Side-chain substitutions in an antibody against citrate lyase holo-[acyl-carrier protein] synthase

The starting design was an antibody Fv modelled against citrate lyase holo-[acyl-carrier protein] synthase from Peptoniphilus indolicus, lying across a helix, a strand and nearby loops. All structures here, and every gain, loss or neutral effect, were computed rather than measured.

Target sequence: MEENLKDNIFNDGSRPSIVEVMDRREERVYQIRQLLNSENCVVCLKLNIPGEVKNNDWILKVFDKAVEKIDKKLLENGIDIEKKSVQNLKTGPEYIFSVIEDSKIIKEYMVEIEEETPIGRLYDIDVETADGSVSRQDINKEERKCFICDKPSKICSSSRAHSVEEMLAYISGLILNEIE

Starting design: VH: QVQLVQSGAEVKKPGASVKVSCKASGYEFDFLTIHWVRQAPGQGLEWMGTILPPFGRTNYAQKFQGRVSMTRDTSTSTVYMELSSLRYEDTAVYYCAREEDPLVTVDVTYGGIGLEYWGQGTLVTVSS VL: QSVLTQPASVSGSPGQSITISCTGTSSEVDSLMFVSWYQQHPGKAPKLMIYEVNKRASGVSSRFSGSKSGNTASLTISGLQAEDEADYYCFSDLSDGGYVFGGGTKLTVL

Computed backbone of the complex, before any changes:
């Protein structure tokens, strides 16, 4: 089905190996643990991009906008960032920061950002505490939804309802319409 | 101040091994990837490999696979590069280098991209 | 021979601008998105000048700039000075993981 005529913006960019992706995952866990203490929570923003290209100029534009939305939400609610790191990585850009605040309140703000606009479905914003991750269920929110069919992402992904090519075409259209 | 201090010069015979150390100070050692780079006399820079200290995960250039071993000791904030079965062409200055620190204050600076900090270099001479 | 190709030498007069190229193939080099540039004076360790294509390292003069187009990254030095005479290296990711330096370029200031 060829209803979407928008160009695919994922033809160019960094293509990390599986080992590099796994290495970054381990590094991120370590980085988060170094920031955590009994009084704070740590927030990690990544982008949920399928396929082999994990970073390019368009991905960075989406990321920069997400960082702006997070920082604005925190500022509007009087929340000071304790420590932060913004990393432009071959495996994708990441924003990791700590705040001294109720982790459920922080999670609520992050879910609001994810749900405000269609492009927010690309945001993967985790909230971590010394006792583990804060889930959407912990704040009585629904599971994340698929980009395309609006079904729970877990169900859509496990059933292989959409090809990577189909997902990338949809995401490309979303980015081009929302960012420019 | 971030510093990388390497062990002193070494003279080795062909077929021997050499182990060069690189001690880090002035930052959280376990957090950032350490690169090893060498330079033969009159030649360019040659990337040898990386080690990620928290887990000891390594990635070696194909040319050195099977001859190089990179390790770390987190208690002393030190990484090591060992090159075995030395040949005359392994005569070089060996550098350790580190990416920029990803943890920043309120003035955000991107880290982890360039090799900002370099050790002073360790001359290894392979001679009979 | 490196998969990142640089000219062996370039030269310029004081006050001129020069450009050093760094070219890879898409099959061997992942992306020049993270290319960095290093200056090395004789007997010294390399010094980071440019990272992420066009970002200057701390304390590096605005006379140094970087760019890329397609599979070629470029380092430009404007207002050449005698102290710019050095070897210059590009550094980038390989397609299968790992890293590589370009072969190096000797800059002579005449």
């Amino acid at each position: 089905m060829e209803e979407n005529l928008k160009d695919n913006i994922f033809n160019d960019g960094s293509r990390p190996s599986i080992v590099e992706v796994m290495d970054r995952r381990e590094e991120r866990v370590y980085q988060i643990r170094q920031l955590l203490n009994s009084e704070n929570c740590v927030v990690c923003l990544k982008l949920n991009i399928p396929g082999e290209v994990k970073n390019n100029d368009w991905i960075l534009k989406v990321f920069d906008k997400a960082v702006e939305k997070i920082d604005k939400k925190l500022l509007e609610n009087g929340i000071d960032i304790e420590k932060k790191s913004v990393q432009n990585l071959k495996t994708g850009p990441e924003y990791i920061f700590s705040v001294i605040e109720d982790s459920k309140i922080i999670k609520e703000y992050m879910v609001e950002i994810e749900e405000e606009t269609p492009i927010g479905r690309l945001y993967d914003i985790d909230v971590e505490t010394a006792d583990g991750s804060v889930s959407r269920q912990d704040i009585n929110k629904e599971e994340r939804k698929c980009f395309i069919c609006d079904k729970p992402s877990k169900i859509c992904s496990s059933s292989r309802a959409h090809s990577v090519e189909e997902m990338l075409a949809y995401i490309s259209g979303l980015i081009l319409n929302e960012i420019e | 101040q971030v510093q990388l201090v390497q062990s002193g010069a070494e003279v080795k015979k062909p077929g021997a091994s050499v182990k060069v150390s690189c001690k880090a100070s002035g930052y959280e050692f376990d957090f950032l990837t350490i690169h090893w780079v060498r330079q033969a006399p009159g030649q360019g820079l040659e990337w040898m490999g990386t080690i990620l200290p928290p887990f000891g995960r390594t990635n070696y250039a194909q040319k050195f696979q099977g001859r190089v071993s990179m390790t770390r000791d987190t208690s002393t904030s030190t990484v090591y590069m060992e090159l075995s079965s030395l040949r005359y062409e392994d005569t070089a200055v060996y550098y350790c280098a580190r990416e920029e620190d990803p943890l920043v204050t309120v003035d955000v600076t991107y880290g982890g991209i360039g090799l900002e900090y370099w050790g002073q270099g360790t001359l290894v001479t392979v001679s009979s | 021979q490196s998969v990142l190709t640089q000219p062996a030498s370039v030269s310029g007069s004081p006050g001129q601008s020069i450009t050093i190229s760094c070219t890879g193939t898409s099959s061997e080099v992942d992306s020049l998105m993270f290319v960095s540039w290093y200056q090395q004076h004789p007997g010294k360790a390399p010094k980071l000048m440019i990272y992420e294509v066009n970002k200057r390292a701390s304390g590096v003069s605005s006379r140094f700039s970087g760019s890329k187009s397609g599979n070629t990254a470029s380092l430009t030095i404007s207002g050449l000075q005698a102290e710019d005479e050095a070897d210059y290296y590009c550094f980038s990711d390989l397609s299968d993981g790992g890293y590589v330096f370009g072969g190096g370029t000797k800059l002579t200031v005449l």

Heavy- and light-chain residues carry the prefixes H: and L:, target residues have none, and numbering is sequential along each chain. CDR-H1 and CDR-H2 rested on the helix between Asp23 and Gln31. CDR-H3 touched Leu35 and hydrogen-bonded to the strand at Lys84 and Ser85, while the light chain gathered around Asn88, Lys90 and neighbouring loops. Each variant was made from, and compared with, the best design so far, called the reference.

Following the substitution of phenylalanine in place of H:Leu103, the target was predicted to be bound better than by the starting design. This CDR-H3 leucine had packed only against Leu35, whereas the ring also reached Gln31, Lys84, Ser85 and Ile96. The larger side chain probably filled space between helix and strand. This variant became the reference.

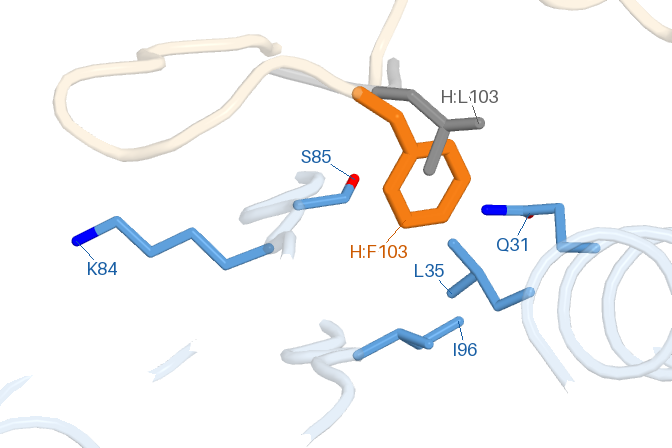
Phenylalanine in place of H:Leu103, with the old side chain gray, the new one orange, and target residues Gln31, Leu35, Lys84, Ser85 and Ile96 blue. Here and below, any dashes link polar atoms that lie close in one sampled model; only those that persist from model to model count as bonds in the text.

According to the structural model, leucine in place of H:Phe31 together with valine in place of H:Phe103 decreased binding. The CDR-H1 leucine kept Tyr30 but lost Gln31, and the short valine only grazed the strand. Light-chain contacts with Lys90 also thinned. Reduced packing was a plausible cause, though the two substitutions were not separated, and the reference stood.

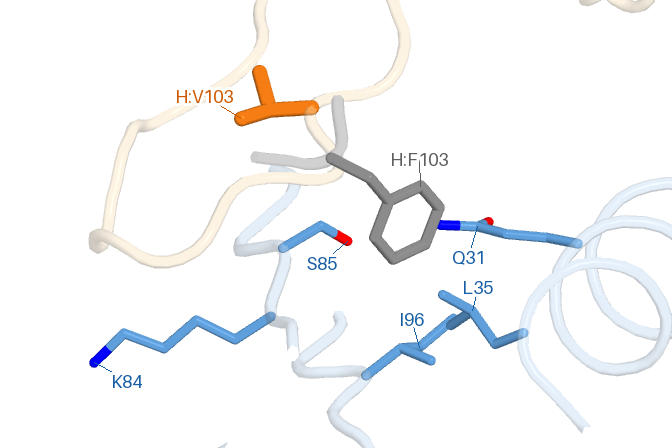
Valine in place of H:Phe103, with Gln31, Leu35, Lys84, Ser85 and Ile96.

For tryptophan in place of H:Phe29 with arginine in place of H:Pro102, the model output was essentially unaltered binding. Neither residue at H:29 held a steady contact. The arginine kept the backbone hydrogen bond to Ser85 and formed a salt bridge with Glu27, but gave up packing on Gln87 and approached the positive Arg24. These effects may have cancelled, and the pair was not kept.

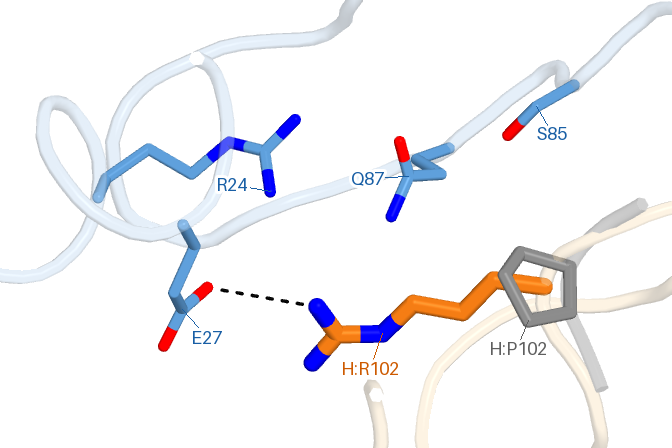
Arginine in place of H:Pro102, with Arg24, Glu27, Ser85 and Gln87.

With leucine in place of L:Phe34, the target was expected to be bound worse than by the reference. The CDR-L1 ring had lain against Asn88, Leu89 and Lys90, while leucine merely brushed Asn88. L:Met33 also lost Asn55, and L:Asp93 its salt bridge to Lys90. This single substitution suggested that hydrophobicity alone was insufficient here and that the broad ring mattered. Phenylalanine stayed.

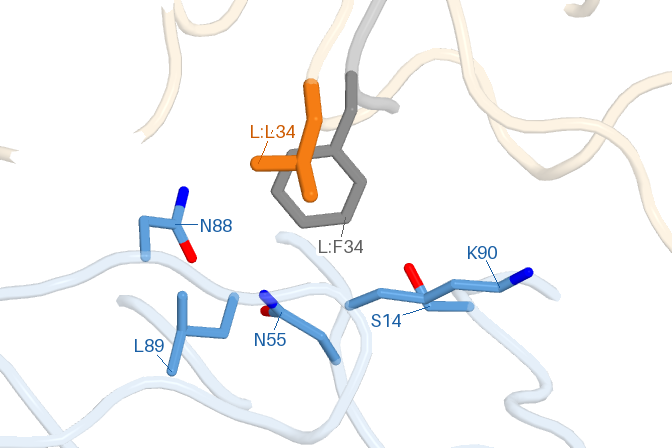
Leucine in place of L:Phe34, with Ser14, Asn55, Asn88, Leu89 and Lys90.

The structural model indicated that phenylalanine in place of H:Leu52 plus threonine in place of H:Gly111 increased binding. In CDR-H2, the phenylalanine packed on Glu27 as leucine had, and H:Arg57 now did so too. In CDR-H3, glycine had scarcely met the strand, but threonine made backbone-to-backbone hydrogen bonds with Val86 and Asn88. Being less flexible, it may have steadied the loop for this pairing, although neither substitution was tested alone. Both entered the reference.

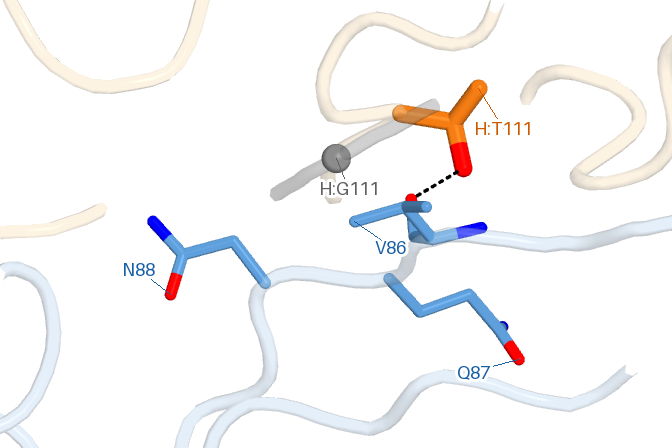
Threonine in place of H:Gly111, with Val86, Gln87 and Asn88.

Model output for histidine in place of H:Phe103 with arginine in place of H:Thr111 showed binding about unchanged. Histidine retained Gln31 and Leu35 but lost the strand contacts. Arginine preserved the backbone bonds to Val86 and Asn88, showing that these did not require threonine, and added packing on Gln87. That gain may have offset the smaller ring. Neither was adopted.

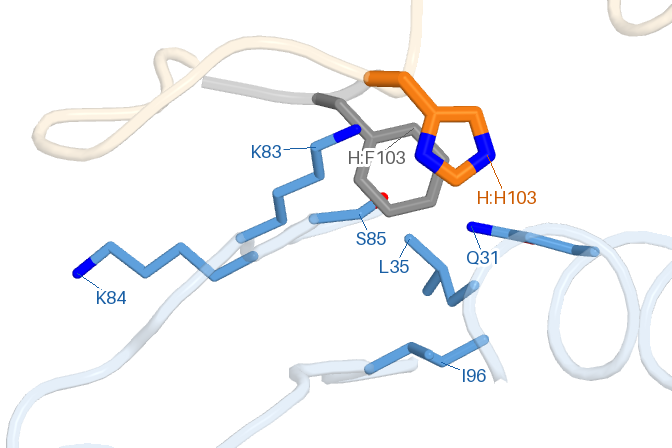
Histidine in place of H:Phe103, with Gln31, Leu35, Lys83, Lys84, Ser85 and Ile96.

Following the introduction of threonine in place of L:Ser95 and serine in place of L:Gly97, predicted binding was about as good as that of the reference. Both sat in CDR-L3, where the threonine remained only marginally in touch with Lys90. The new serine hydrogen-bonded to Ser17 and packed on Glu20, while L:Met33 lost Leu60. An exposed hydrogen bond often adds little because it replaces one with water. The reference was retained.

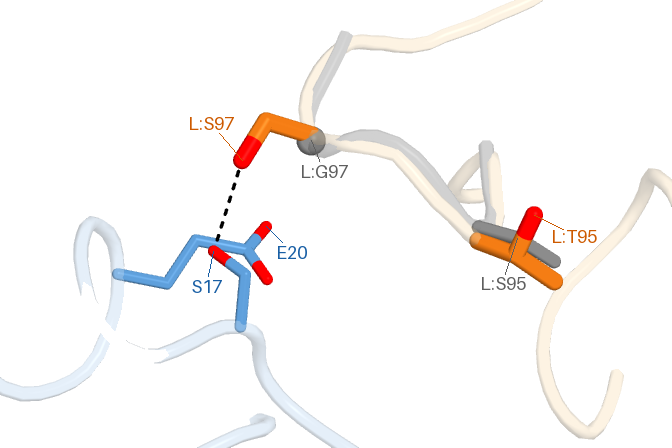
Serine in place of L:Gly97 and threonine in place of L:Ser95, with Ser17 and Glu20.

According to the structural model, leucine in place of H:Val106 with phenylalanine in place of H:Tyr110 left binding largely unaffected. The leucine gained packing and a backbone hydrogen bond with Lys84. Lacking the hydroxyl, phenylalanine lost the bond to Asp64, along with the packing on Leu60 and Phe63, and H:Thr111 lost its backbone bond to Val86. Either the leucine compensated or these contacts contributed little. The pair was set aside.

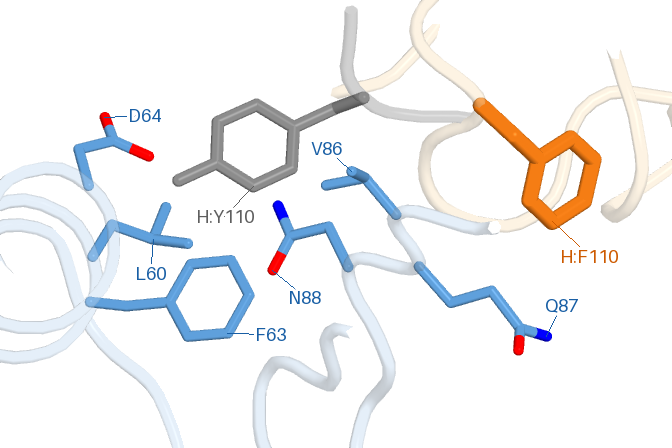
Phenylalanine in place of H:Tyr110, with Leu60, Phe63, Asp64, Val86, Gln87 and Asn88.

For tyrosine in place of H:Phe29 with phenylalanine in place of L:Leu94, the model returned much the same binding. The tyrosine reached Gln34 and Leu35 on the helix, but the backbone hydrogen bond from L:94 to Lys90 disappeared, as did the contact of L:Met33 with Leu60. Gains on one chain may have balanced losses on the other, and the reference remained.

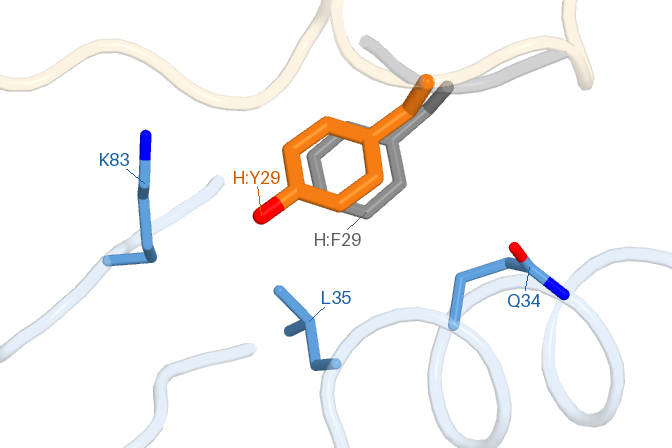
Tyrosine in place of H:Phe29, with Gln34, Leu35 and Lys83.

With leucine in place of H:Phe52 and threonine in place of H:Arg57, the target was predicted to be bound worse than by the reference. Leucine still packed on Glu27. The arginine, however, had formed salt bridges with Asp23, Glu26 and Glu27, and the short, neutral threonine only skimmed Asp23. Losing the positive charge over this acidic patch was the likeliest cause, though reverting H:52 may have contributed. Both were discarded.

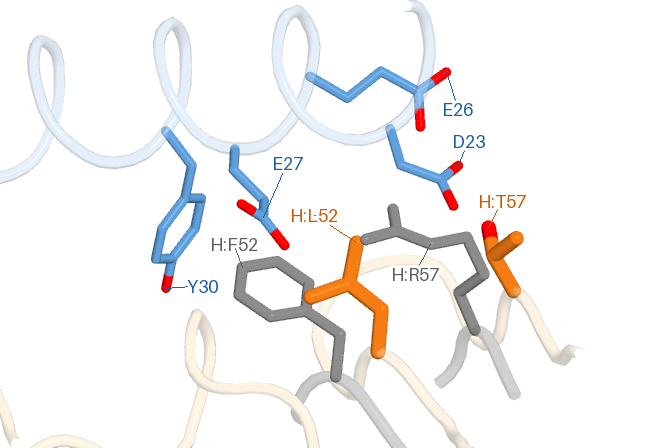
Threonine in place of H:Arg57 and leucine in place of H:Phe52, with Asp23, Glu26, Glu27 and Tyr30.

In the structural model, isoleucine in place of H:Phe29 made no clear difference to binding. Neither side chain engaged the target steadily, and H:Tyr110 lost its packing on Val86. Together with the tryptophan and tyrosine variants, this suggested a tolerant position at the margin of the site. Phenylalanine was retained.

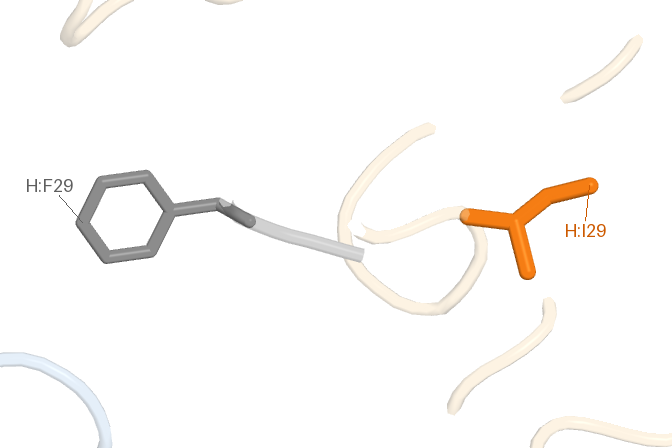
Isoleucine in place of H:Phe29, with the old binder laid onto the new pose and no target residue close enough to draw.

Model output for arginine in place of H:Tyr110 with histidine in place of H:Ile113 was improved binding. Arginine kept only the Asn88 packing from the tyrosine's broad set of contacts. Histidine hydrogen-bonded to the backbone of Asn88, where isoleucine had made no lasting contact, and H:Val104 gained packing on Lys84. Meanwhile L:Asp93 lost its salt bridge to Lys90 and neared the like-charged Glu20. A better fit along the strand may have helped, but the contacts did not fully explain the gain or apportion it. Both substitutions joined the reference.

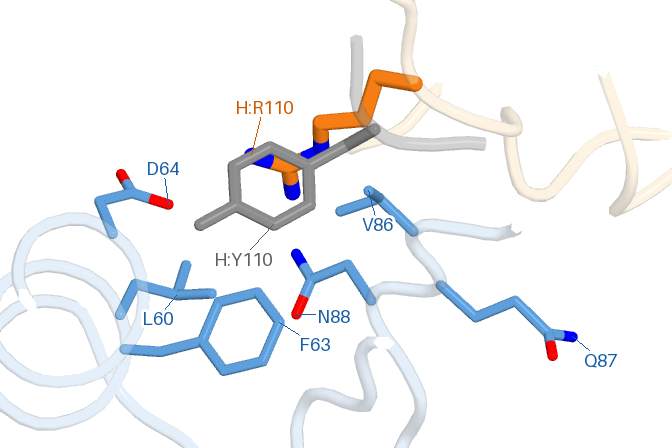
Arginine in place of H:Tyr110, with Leu60, Phe63, Asp64, Val86, Gln87 and Asn88.

Following the substitution of methionine in place of H:Phe31, the target was expected to be bound about as well as by the reference. The ring had packed on Tyr30, Gln31 and Gln34, yet methionine held none of them steadily. This packing therefore seemed dispensable, which pointed toward H:Val103 as the more probable cause of the earlier paired loss. Methionine was not carried forward.

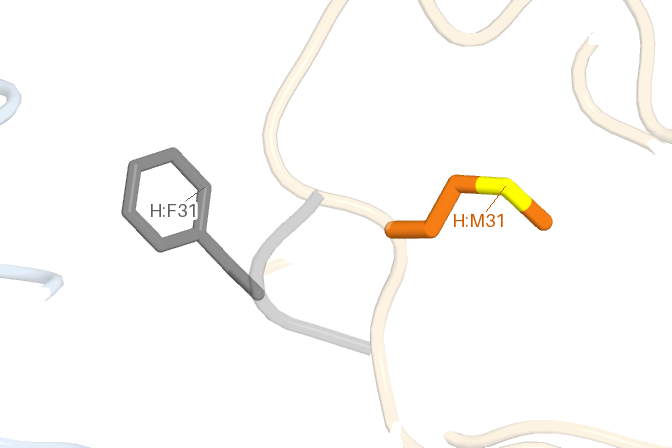
Methionine in place of H:Phe31, with the old binder laid onto the new pose and no target residue within drawing range.

According to the structural model, glutamate in place of H:Pro54 with tyrosine in place of L:Asp93 decreased binding. The glutamate still packed on Tyr30 and the tyrosine on Lys90, so the contacts offered no clear explanation. Possibly CDR-H2 suffered from losing a rigid proline or from carrying negative charge toward an acidic helix, or Lys90 lost a favorable negative neighbour. The reference stood.

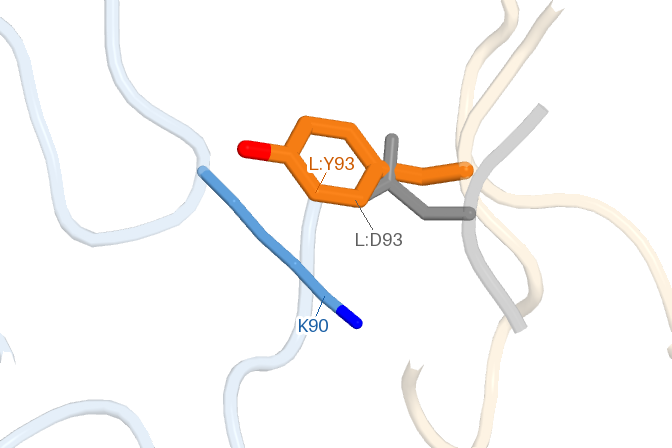
Tyrosine in place of L:Asp93, with Lys90.

For serine in place of H:Thr109, the model output was practically unaltered binding. Both residues only grazed Val86, so the missing methyl group probably had little to do at the interface. H:Val104 lost its packing on Lys84 without evident cost. Threonine stayed.

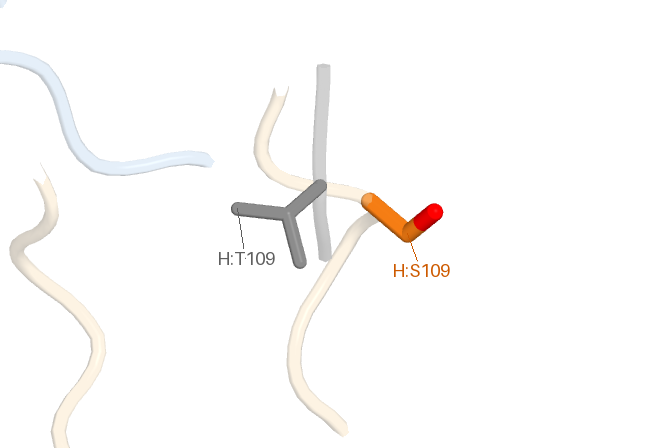
Serine in place of H:Thr109, with no target residue near enough to draw.

With tyrosine in place of H:Thr33, predicted binding roughly matched that of the reference. Threonine had made no stable contact, while the longer CDR-H1 tyrosine packed against Glu27 and hydrogen-bonded to it. H:Val104 again lost its Lys84 packing. Since H:Phe52 and H:Arg57 already engaged Glu27, another partner may have added little. The substitution was not kept.

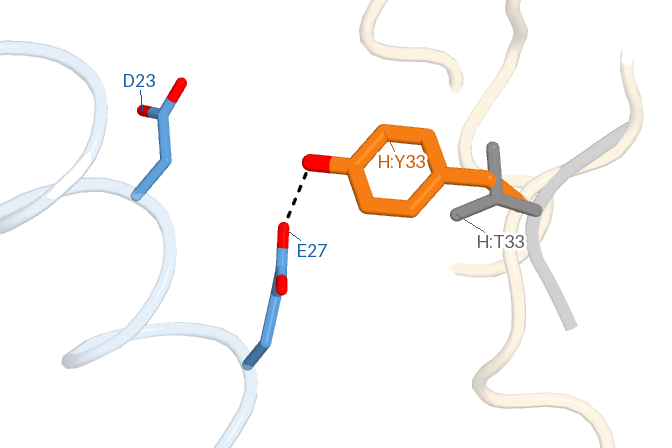
Tyrosine in place of H:Thr33, with Asp23 and Glu27.

The structural model indicated that histidine in place of H:Phe52 plus tryptophan in place of H:Val108 decreased binding. Histidine packed on Glu27 and hydrogen-bonded to it, but H:Arg57 lost both its packing and its salt bridge with that residue. The bulky tryptophan hardly met Lys84 and Val86, and H:Val104 lost its Lys84 packing. Histidine may have competed with the arginine for Glu27, although the tryptophan could also have been responsible. Neither was adopted.

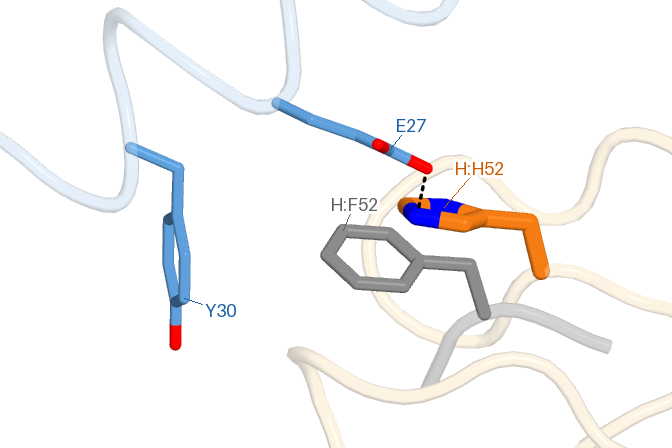
Histidine in place of H:Phe52, with Glu27 and Tyr30.

The best design overall carried H:Phe52, H:Phe103, H:Arg110, H:Thr111 and H:His113, with the light chain unchanged. It was predicted to bind far better than the starting design, and its interface was modelled with confidence.

Final design: VH: QVQLVQSGAEVKKPGASVKVSCKASGYEFDFLTIHWVRQAPGQGLEWMGTIFPPFGRTNYAQKFQGRVSMTRDTSTSTVYMELSSLRYEDTAVYYCAREEDPFVTVDVTRTGHGLEYWGQGTLVTVSS VL: QSVLTQPASVSGSPGQSITISCTGTSSEVDSLMFVSWYQQHPGKAPKLMIYEVNKRASGVSSRFSGSKSGNTASLTISGLQAEDEADYYCFSDLSDGGYVFGGGTKLTVL

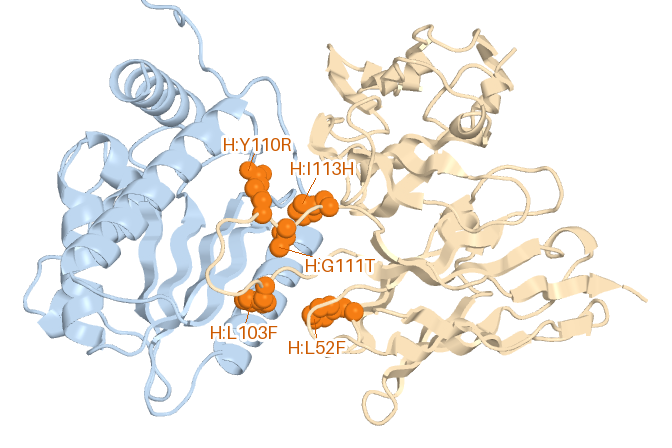
The whole final complex, with the target pale blue, the binder pale orange, and side chains that differ from the start as orange spheres.

On the helix, the predictions favored a long, positive side chain at H:57 over Asp23, Glu26 and Glu27, with phenylalanine beside it at H:52. Between helix and strand they favored a large ring at H:103, and on the light chain an aromatic ring at L:34 against Asn88, Leu89 and Lys90. The two phenylalanines at H:103 and L:34 had the most direct support, from single substitutions. Along the strand from Lys84 to Asn88, the favored CDR-H3 made backbone hydrogen bonds, with threonine at H:111 and the pairing of arginine at H:110 with histidine at H:113.

The predictions argued against smaller aliphatic side chains at H:103 and L:34. On the weaker evidence of paired substitutions, they also disfavored removing the charge at H:57, combining glutamate at H:54 with tyrosine at L:93, and combining histidine at H:52 with tryptophan at H:108. H:29, H:31, H:33 and H:109 tolerated the changes made singly, and extra contacts at the margins brought no predicted gain.